# Shaping a nanobody against ribosomal protein mL49

The target is large ribosomal subunit protein mL49 from Ceratobasidiaceae: MFSTLVRRLVSASAPVAPLASGSKITTVKYPYFVARQPTSGRLPVYNEFRAGTKATTIIRNVDGNAGALREDLLASLFQTVKRKPKVVVRHGKHIEIQGTWRNPIAEWLLSRGF

The starting binder is a 122-residue nanobody: ELQLVESGGGLVQAGGSLTVSCAASGFTFRYSDMGWSRQAPGKERELVAGIYFLGGTKYADTVKGRFTISRDNAKNTLYLQMNSLKPEDTAMYYCARFIYLASRKGYEIVYWGQGTQVTVSG

A model of the two together, with the target as the first chain:
């Protein structure tokens, strides 16, 4: 039937390119955004050390759904870590992770386009 | 300038084994989640094996136990060892960079190579 053929053609994703083009990396839409600091250009990820307590890692000032960012961290970066760190959203905009994870988290954010 | 170049495809008898590899350049390979996708004639492209940059692996049910993904970060190279090959494994195999999204319970393939053909006769 002609309509079935048209639906396949219309619903087909972008054709598989015969050459990998570095110029057209797909833009992923996240329900959150992690803005870089205006002055330094760095991602807002910090290890924090306090006397008498275990070290933590903080992602500051997450725009949008910080809970979704927490879920993505747990489901991808930390999915295969034997002892998964505690990950908590604070005040709807900060993510606190038990342990010293600044470098892996910053690189994970970079790999996702932030 | 991103490049993913697959190699090692070919013709193999059912029950046989084959290793395909992917040379990566133009991005920080060691911090990227990488995978192998395949597309058989008349079928949709599917991610069959993934390796997260911290080393964890995941497989489609159709290949679990037969395929092994691995990476060598020093050589920027991704591998897929395919054992106990079946005619149903015949496909173009693509090296892929992917992102997992918990909100969609799924993967986004954000970059892929030209592919290498694997043909399993049986």
């Amino acid at each position: 039937m002609f309509s079935t053929l048209v639906r396949r053609l219309v619903s087909a994703s972008a054709p598989v390119a015969p050459l990998a083009s570095g110029s057209k990396i797909t833009t992923v839409k996240y329900p959150y955004f992690v803005a870089r600091q205006p002055t330094s250009g760095r991602l807002p990820v910090y290890n924090e050390f306090r006397a008498g307590t275990k070290a933590t890692t903080i992602i500051r000032n997450v725009d949008g759904n910080a809970g979704a960012l927490r879920e993505d961290l747990l489901a991808s970066l930390f999915q295969t870590v034997k002892r998964k760190p505690k990950v908590v959203v604070r005040h709807g905009k900060h993510i606190e992770i038990q342990g010293t994870w600044r470098n892996p988290i910053a690189e994970w954010l970079l790999s996702r386009g932030f | 300038e991103l490049q993913l170049v697959e190699s090692g495809g070919g013709l193999v008898q059912a029950g046989g084994s084959l290793t395909v590899s992917c040379a990566a350049s133009g991005f920080t390979f060691r911090y990227s989640d990488m995978g192998w996708s395949r597309q058989a004639p008349g079928k949709e492209r599917e991610l069959v094996a993934g390796i997260y940059f911290l080393g964890g692996t995941k497989y489609a049910d159709t290949v679990k136990g037969r395929f092994t993904i691995s990476r060598d970060n020093a050589k920027n190279t991704l591998y897929l060892q395919m054992n106990s090959l079946k005619p149903e494994d015949t496909a173009m195999y693509y090296c892929a960079r992917f992102i997992y999204l918990a909100s969609r319970k799924g993967y986004e393939i954000v970059y892929w190579g030209q592919g290498t053909q694997v043909t399993v006769s049986g």

In the starting model, the nanobody's CDR2 and CDR3 lie along the target stretch from Glu71 to Thr80, and all three CDRs reach the target helix bearing Glu107, Trp108, Ser111 and Arg112. CDR3 also meets a mostly looped target segment from Gly22 to Tyr30. Numbering runs sequentially along each chain, not by an antibody scheme. All structures and outcomes here are computed, not measured.

## Around the target's helices

We begin with Y31H and Y52E. Tyr31 in CDR1 rests against target Glu107, and Tyr52 in CDR2 against target Ser76. This mutant's affinity probably sinks far below that of the starting design, our current lead, and no reliable pose emerges. Losing aromatic surface or bringing a carboxylate into the interface could each be costly.

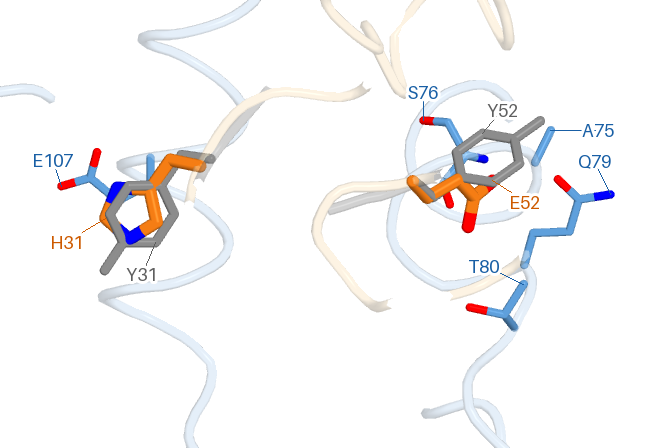
Y31H and Y52E laid onto the earlier pose near target Ser76 and Glu107, with old side chains gray, new ones orange and target residues blue. Each close-up shows one of several predicted models, with close polar atoms joined by dashes; the description keeps to bonds found in a majority of the models.

Next come K58Y and A102P. Lys58 in CDR2 grazes target Gln79, while Ala102 in CDR3 sits against target Glu71 and hydrogen-bonds through its backbone to target Asp72. When you put both into the binder, predicted affinity falls steeply, leaving no dependable model. Proline is my suspect, since it has no amide hydrogen and constrains the backbone.

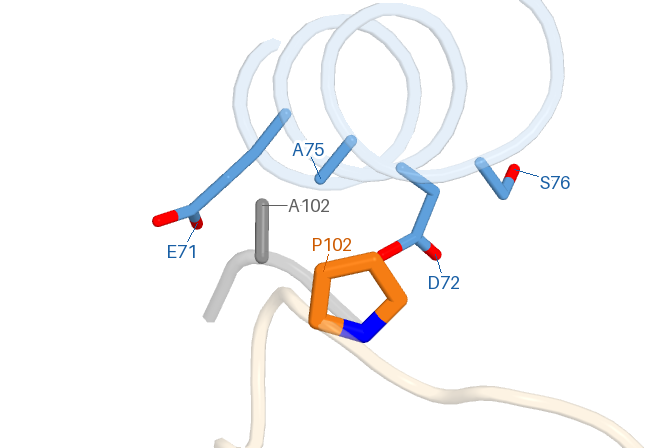
A102P beside target Glu71 and Asp72.

Y111Q replaces a CDR3 ring that lies on target Gly22 and Ile25. This mutant should bind about as well as the current lead, and it is not kept. In a shifted pose, the glutamine meets target Ser23 and binder Ile99 picks up target Val28 and Tyr30, perhaps compensating for the ring.

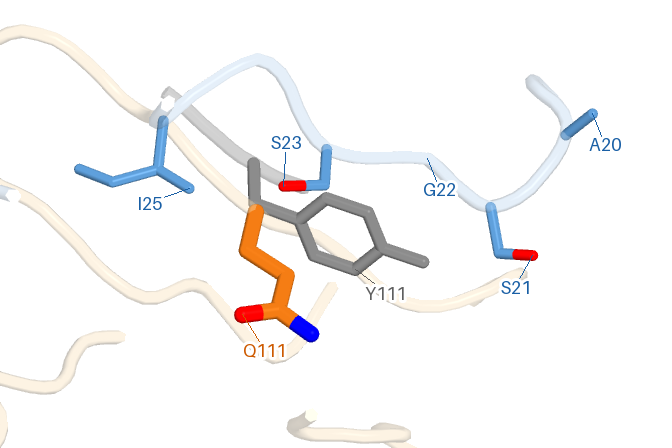
Y111Q near target Gly22, Ser23 and Ile25.

## Along CDR3

I99Y puts a phenol where isoleucine leans on target Arg112. Affinity probably drops far below the current lead's. The complex cannot be modelled with confidence, so I can only infer that a large ring fits this spot poorly.

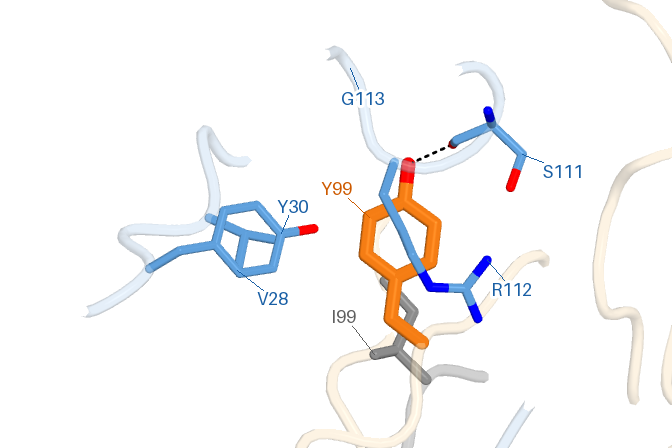
I99Y among target Val28, Tyr30 and Arg112.

R97L and V110I alter opposite ends of CDR3. Arg97 hydrogen-bonds to the backbone of target Ser111, and Val110 brushes target Ile25, Thr26 and Val28. With both changes, computed affinity falls sharply and no clear pose remains. Leucine cannot supply arginine's hydrogen bond, a plausible cause that this pair does not isolate.

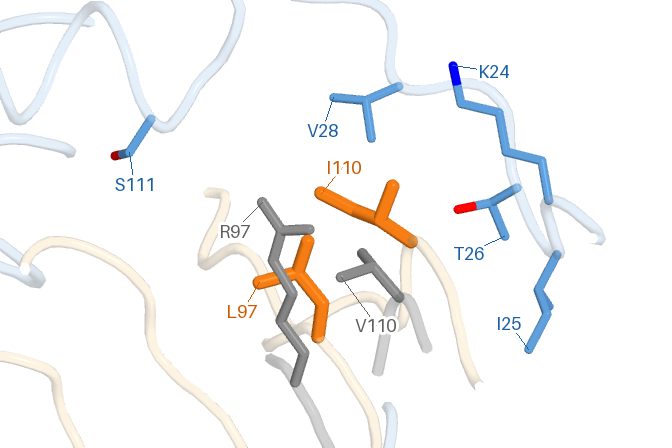
R97L and V110I with target Ile25, Thr26, Val28 and Ser111.

A102S revisits the alanine beside target Glu71 and Asp72, while R104K changes a CDR3 residue with no steady partner. The mutant should bind less tightly than the current lead. Ser102 keeps the old contacts and adds a hydrogen bond to target Asp72, and Lys104 just reaches target Val10. The shifted pose even adds packing on target Val28 and Tyr30, so the contacts do not explain the loss.

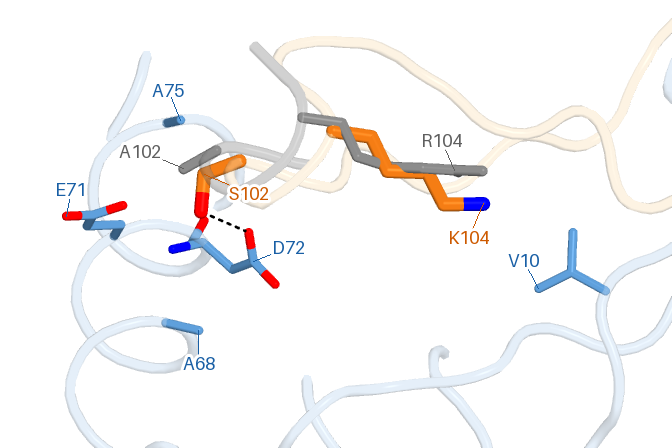
A102S and R104K with target Val10, Glu71 and Asp72.

V110H, on its own, replaces the valine skimming target Ile25, Thr26 and Val28. Affinity probably ends up far below the current lead's, with no trustworthy pose. A bulkier, polar ring may suit these largely nonpolar neighbours badly.

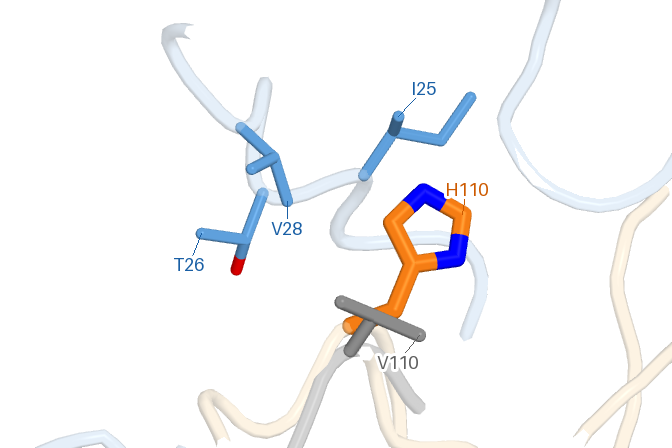
V110H facing target Ile25, Thr26 and Val28.

## CDR2 and CDR3 near target Ala75 and Leu77

Now take F53Y with Y100K. Phe53 in CDR2 nestles against target Leu77 and Trp108. Tyr100 in CDR3 touches target Ala75, and its backbone hydrogen-bonds to target Arg112. When you put these in, predicted affinity rises, and the mutant becomes the current lead. The pose adjusts: Tyr53 keeps target Leu77 but trades Trp108 for Pro104, while Lys100 preserves both of its predecessor's contacts. Those contacts evidently need no ring at 100, though either change could account for the gain.

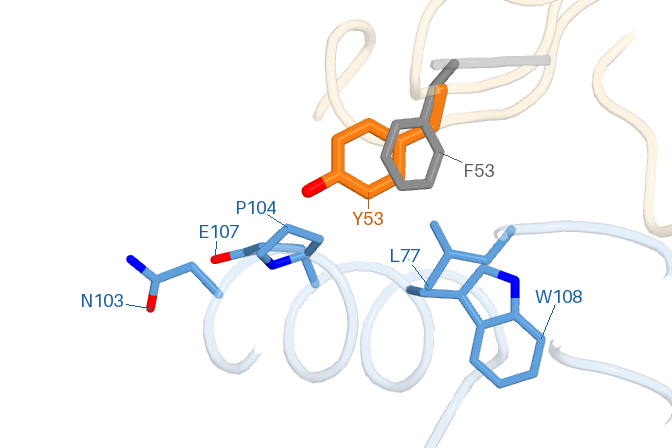
F53Y among target Leu77, Pro104 and Trp108.

Y53F takes the hydroxyl back off the ring touching target Leu77 and Pro104, and Y107N changes a CDR3 residue with no consistent target contact. This mutant should bind far less tightly than the current lead, and its placement is uncertain. Since the starting design accommodates Phe53, I wonder whether Tyr107 supports the shape of CDR3.

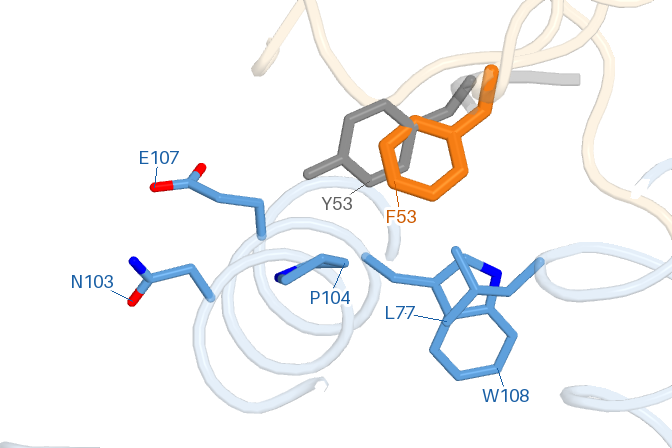
Y53F near target Leu77, Pro104 and Glu107.

## Facing the target's Gly22 to Tyr30 segment

I99W enlarges the residue against target Arg112, while E108I removes a CDR3 charge with no regular target partner. Affinity probably sinks far below the current lead's. Trp99 touches target Tyr30 and Arg112, and Ile108 grazes target Thr26 and Val28. As the binder moves, its Gln114 gains a hydrogen bond to the target Ser21 backbone, but its Val110 leaves target Ile25. As with I99Y, bulk at 99 may disturb the fit.

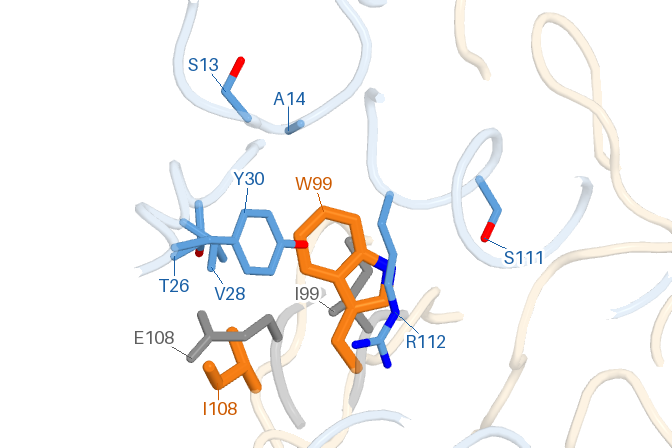
I99W and E108I with target Thr26, Val28, Tyr30 and Arg112.

L101G strips away the side chain lying on target Tyr30, and Y111F trims the ring now against target Ser23 and Ile25. Together they lower computed affinity greatly and yield no convincing pose. Glycine seems the likelier cause, as it both removes packing and loosens the loop.

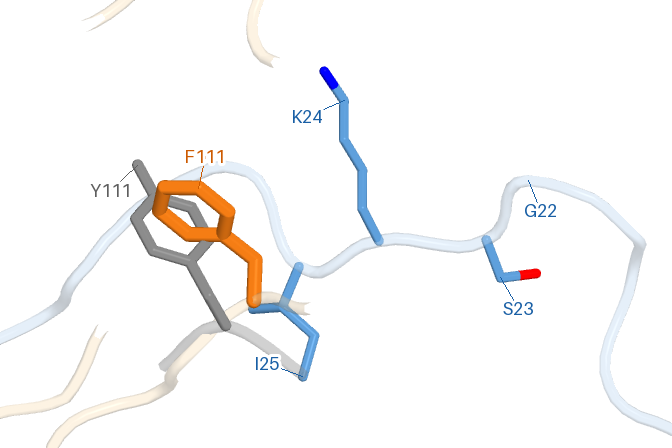
Y111F beside target Ser23 and Ile25.

## Around target Glu107

Y31I exchanges the CDR1 ring on target Glu107 for a branched aliphatic group. The mutant should bind more tightly than the current lead, and takes its place. Ile31 reaches target Glu107, Leu110 and Ser111, suggesting a snugger fit across a turn of helix. In the new pose, target Glu107 gains a salt bridge from binder Arg30 and a hydrogen bond from binder Tyr53. Binder Leu2 replaces Val110 on target Ile25, while CDR2 gives up packing on target Ser76 and a backbone hydrogen bond to target Thr80.

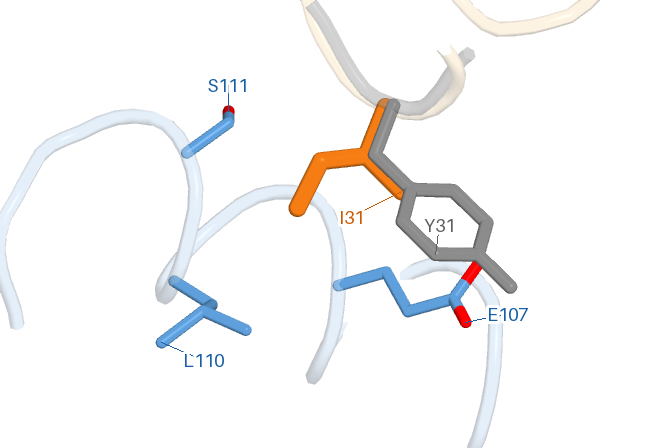
Y31I against target Glu107, Leu110 and Ser111.

On this background come Y53F and V110I. Tyr53 contacts target Leu77, Pro104 and Glu107, and Val110 now pairs its backbone with target Thr26. Affinity probably stays level, and the current lead stands. Phe53 loses the hydrogen bond but adds target Trp108, Ile110 keeps the backbone pairing, and CDR2 settles onto target Ser76 and Gln79. These trades may cancel. Their tolerance here also points toward R97L and Y107N in the earlier pairs, though the backgrounds differ.

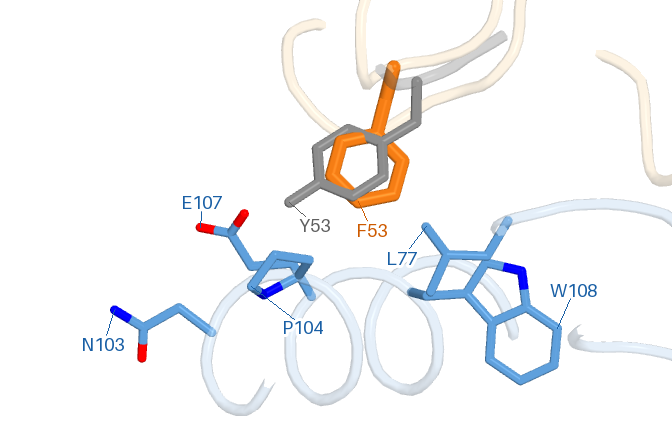
Y53F with target Leu77, Pro104, Glu107 and Trp108.

Y53K and Y111E put charges in place of two rings, the first on target Leu77, Pro104 and Glu107, the second on target Lys24 and Ile25. When you introduce them, predicted affinity plunges and no pose is secure. Each has an opposite charge nearby, but that apparently cannot make up for the lost ring packing.

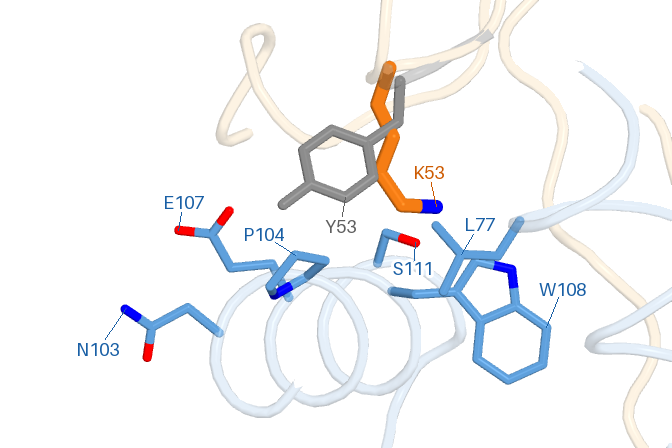
Y53K laid onto the earlier pose near target Leu77, Pro104 and Glu107.

## The middle and base of CDR3

K100Y restores tyrosine where lysine lies along target Ala75 and Ser76, and G106Y adds a ring where glycine just meets target Val10. This mutant should bind far less tightly than the current lead. Tyr100 retains target Ala75 and the backbone bond to target Arg112, while Tyr106 finds no steady partner. The shifted binder gains some packing but loses contacts with target Leu110 and Thr80. The loop may need glycine's flexibility, or lysine may simply suit position 100 better.

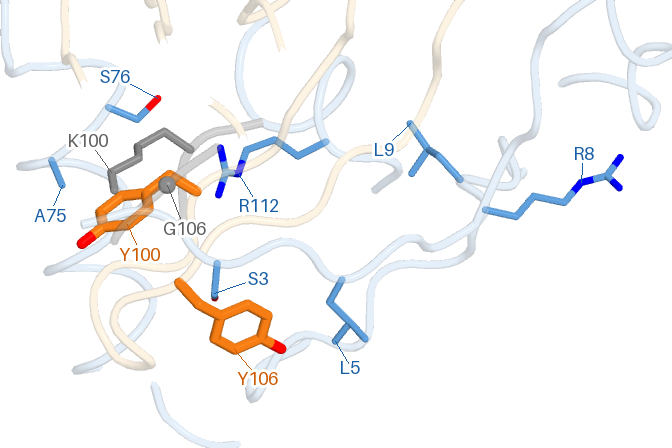
K100Y and G106Y with target Leu9, Ala75, Ser76 and Arg112.

L101Y and A102V enlarge two neighbours, the leucine on target Val28 and Tyr30 and the alanine at target Glu71 and Asp72. Affinity probably falls far below the current lead's, without a reliable model to inspect. Crowding is plausible, although neither position has been changed alone.

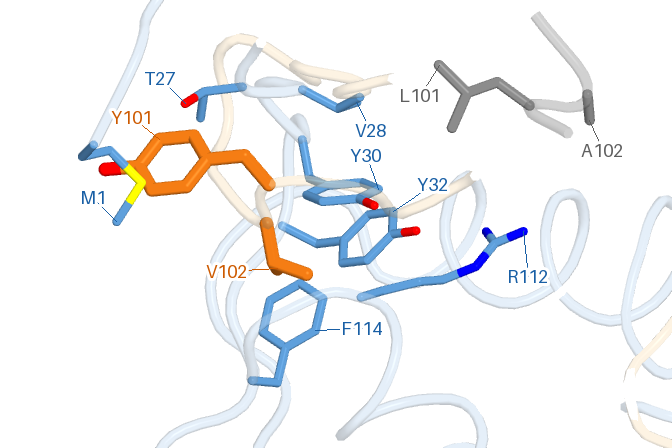
L101Y and A102V laid onto the earlier pose near target Val28, Tyr30 and Arg112.

S103R lengthens a residue that only brushes target Asp72, and Y111Q removes the ring from target Lys24 and Ile25. With both in the binder, predicted affinity rises, making this the current lead. Arg103 hydrogen-bonds to the backbone of target Lys29, while Gln111 merely skims target Gly22 and Ser23. The pose moves, so that binder Ile99 takes over from Leu2 on target Ile25, CDR2 gains target Ser76 and Gln79, and binder Leu101 leaves target Val28. Because Y111Q alone is neutral in the starting design, arginine's reach is the tempting explanation, but the two may cooperate.

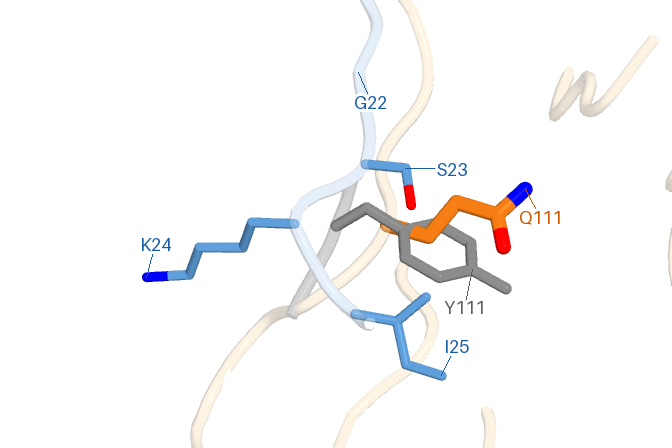
Y111Q alongside target Gly22, Ser23, Lys24 and Ile25.

## The whole interface

The best design carries Y31I, F53Y, Y100K, S103R and Y111Q, and is predicted to bind far more tightly than the start: ELQLVESGGGLVQAGGSLTVSCAASGFTFRISDMGWSRQAPGKERELVAGIYYLGGTKYADTVKGRFTISRDNAKNTLYLQMNSLKPEDTAMYYCARFIKLARRKGYEIVQWGQGTQVTVSG

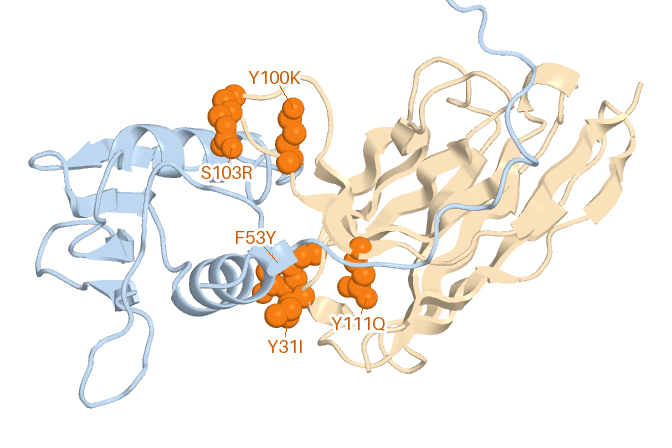
The final complex, with the target pale blue, the binder pale orange and the changed side chains as orange spheres.

At the target's Glu107 helix, the predictions favor a branched hydrophobic residue at binder position 31, beside the salt-bridging Arg30. They favor an aromatic ring at 53, where tyrosine and phenylalanine can both serve, joining binder Leu54 over target Leu77.

In CDR3, they favor arginines at 97 and 103 to reach the target's backbone, and medium aliphatic side chains at 99 and 101. Lys100 and the small Ala102 hold target Arg112 and Asp72 through backbone hydrogen bonds. Along target Leu19 to Ile25, the final model uses backbone pairing from binder Val110 and Trp112, framework packing from Arg45 and Tyr94, and a salt bridge from binder Glu108 to target Lys24. Position 110 also accepts isoleucine, and 111 accepts glutamine.

The clearest things to avoid are a large ring at 99 and histidine at 110. With less certainty, because the changes come in pairs, the predictions also disfavor charges at 52 and 53, replacing Arg97, Leu101 or Ala102, and altering Gly106 or Tyr107, which may shape the binder's loop while hardly meeting the target.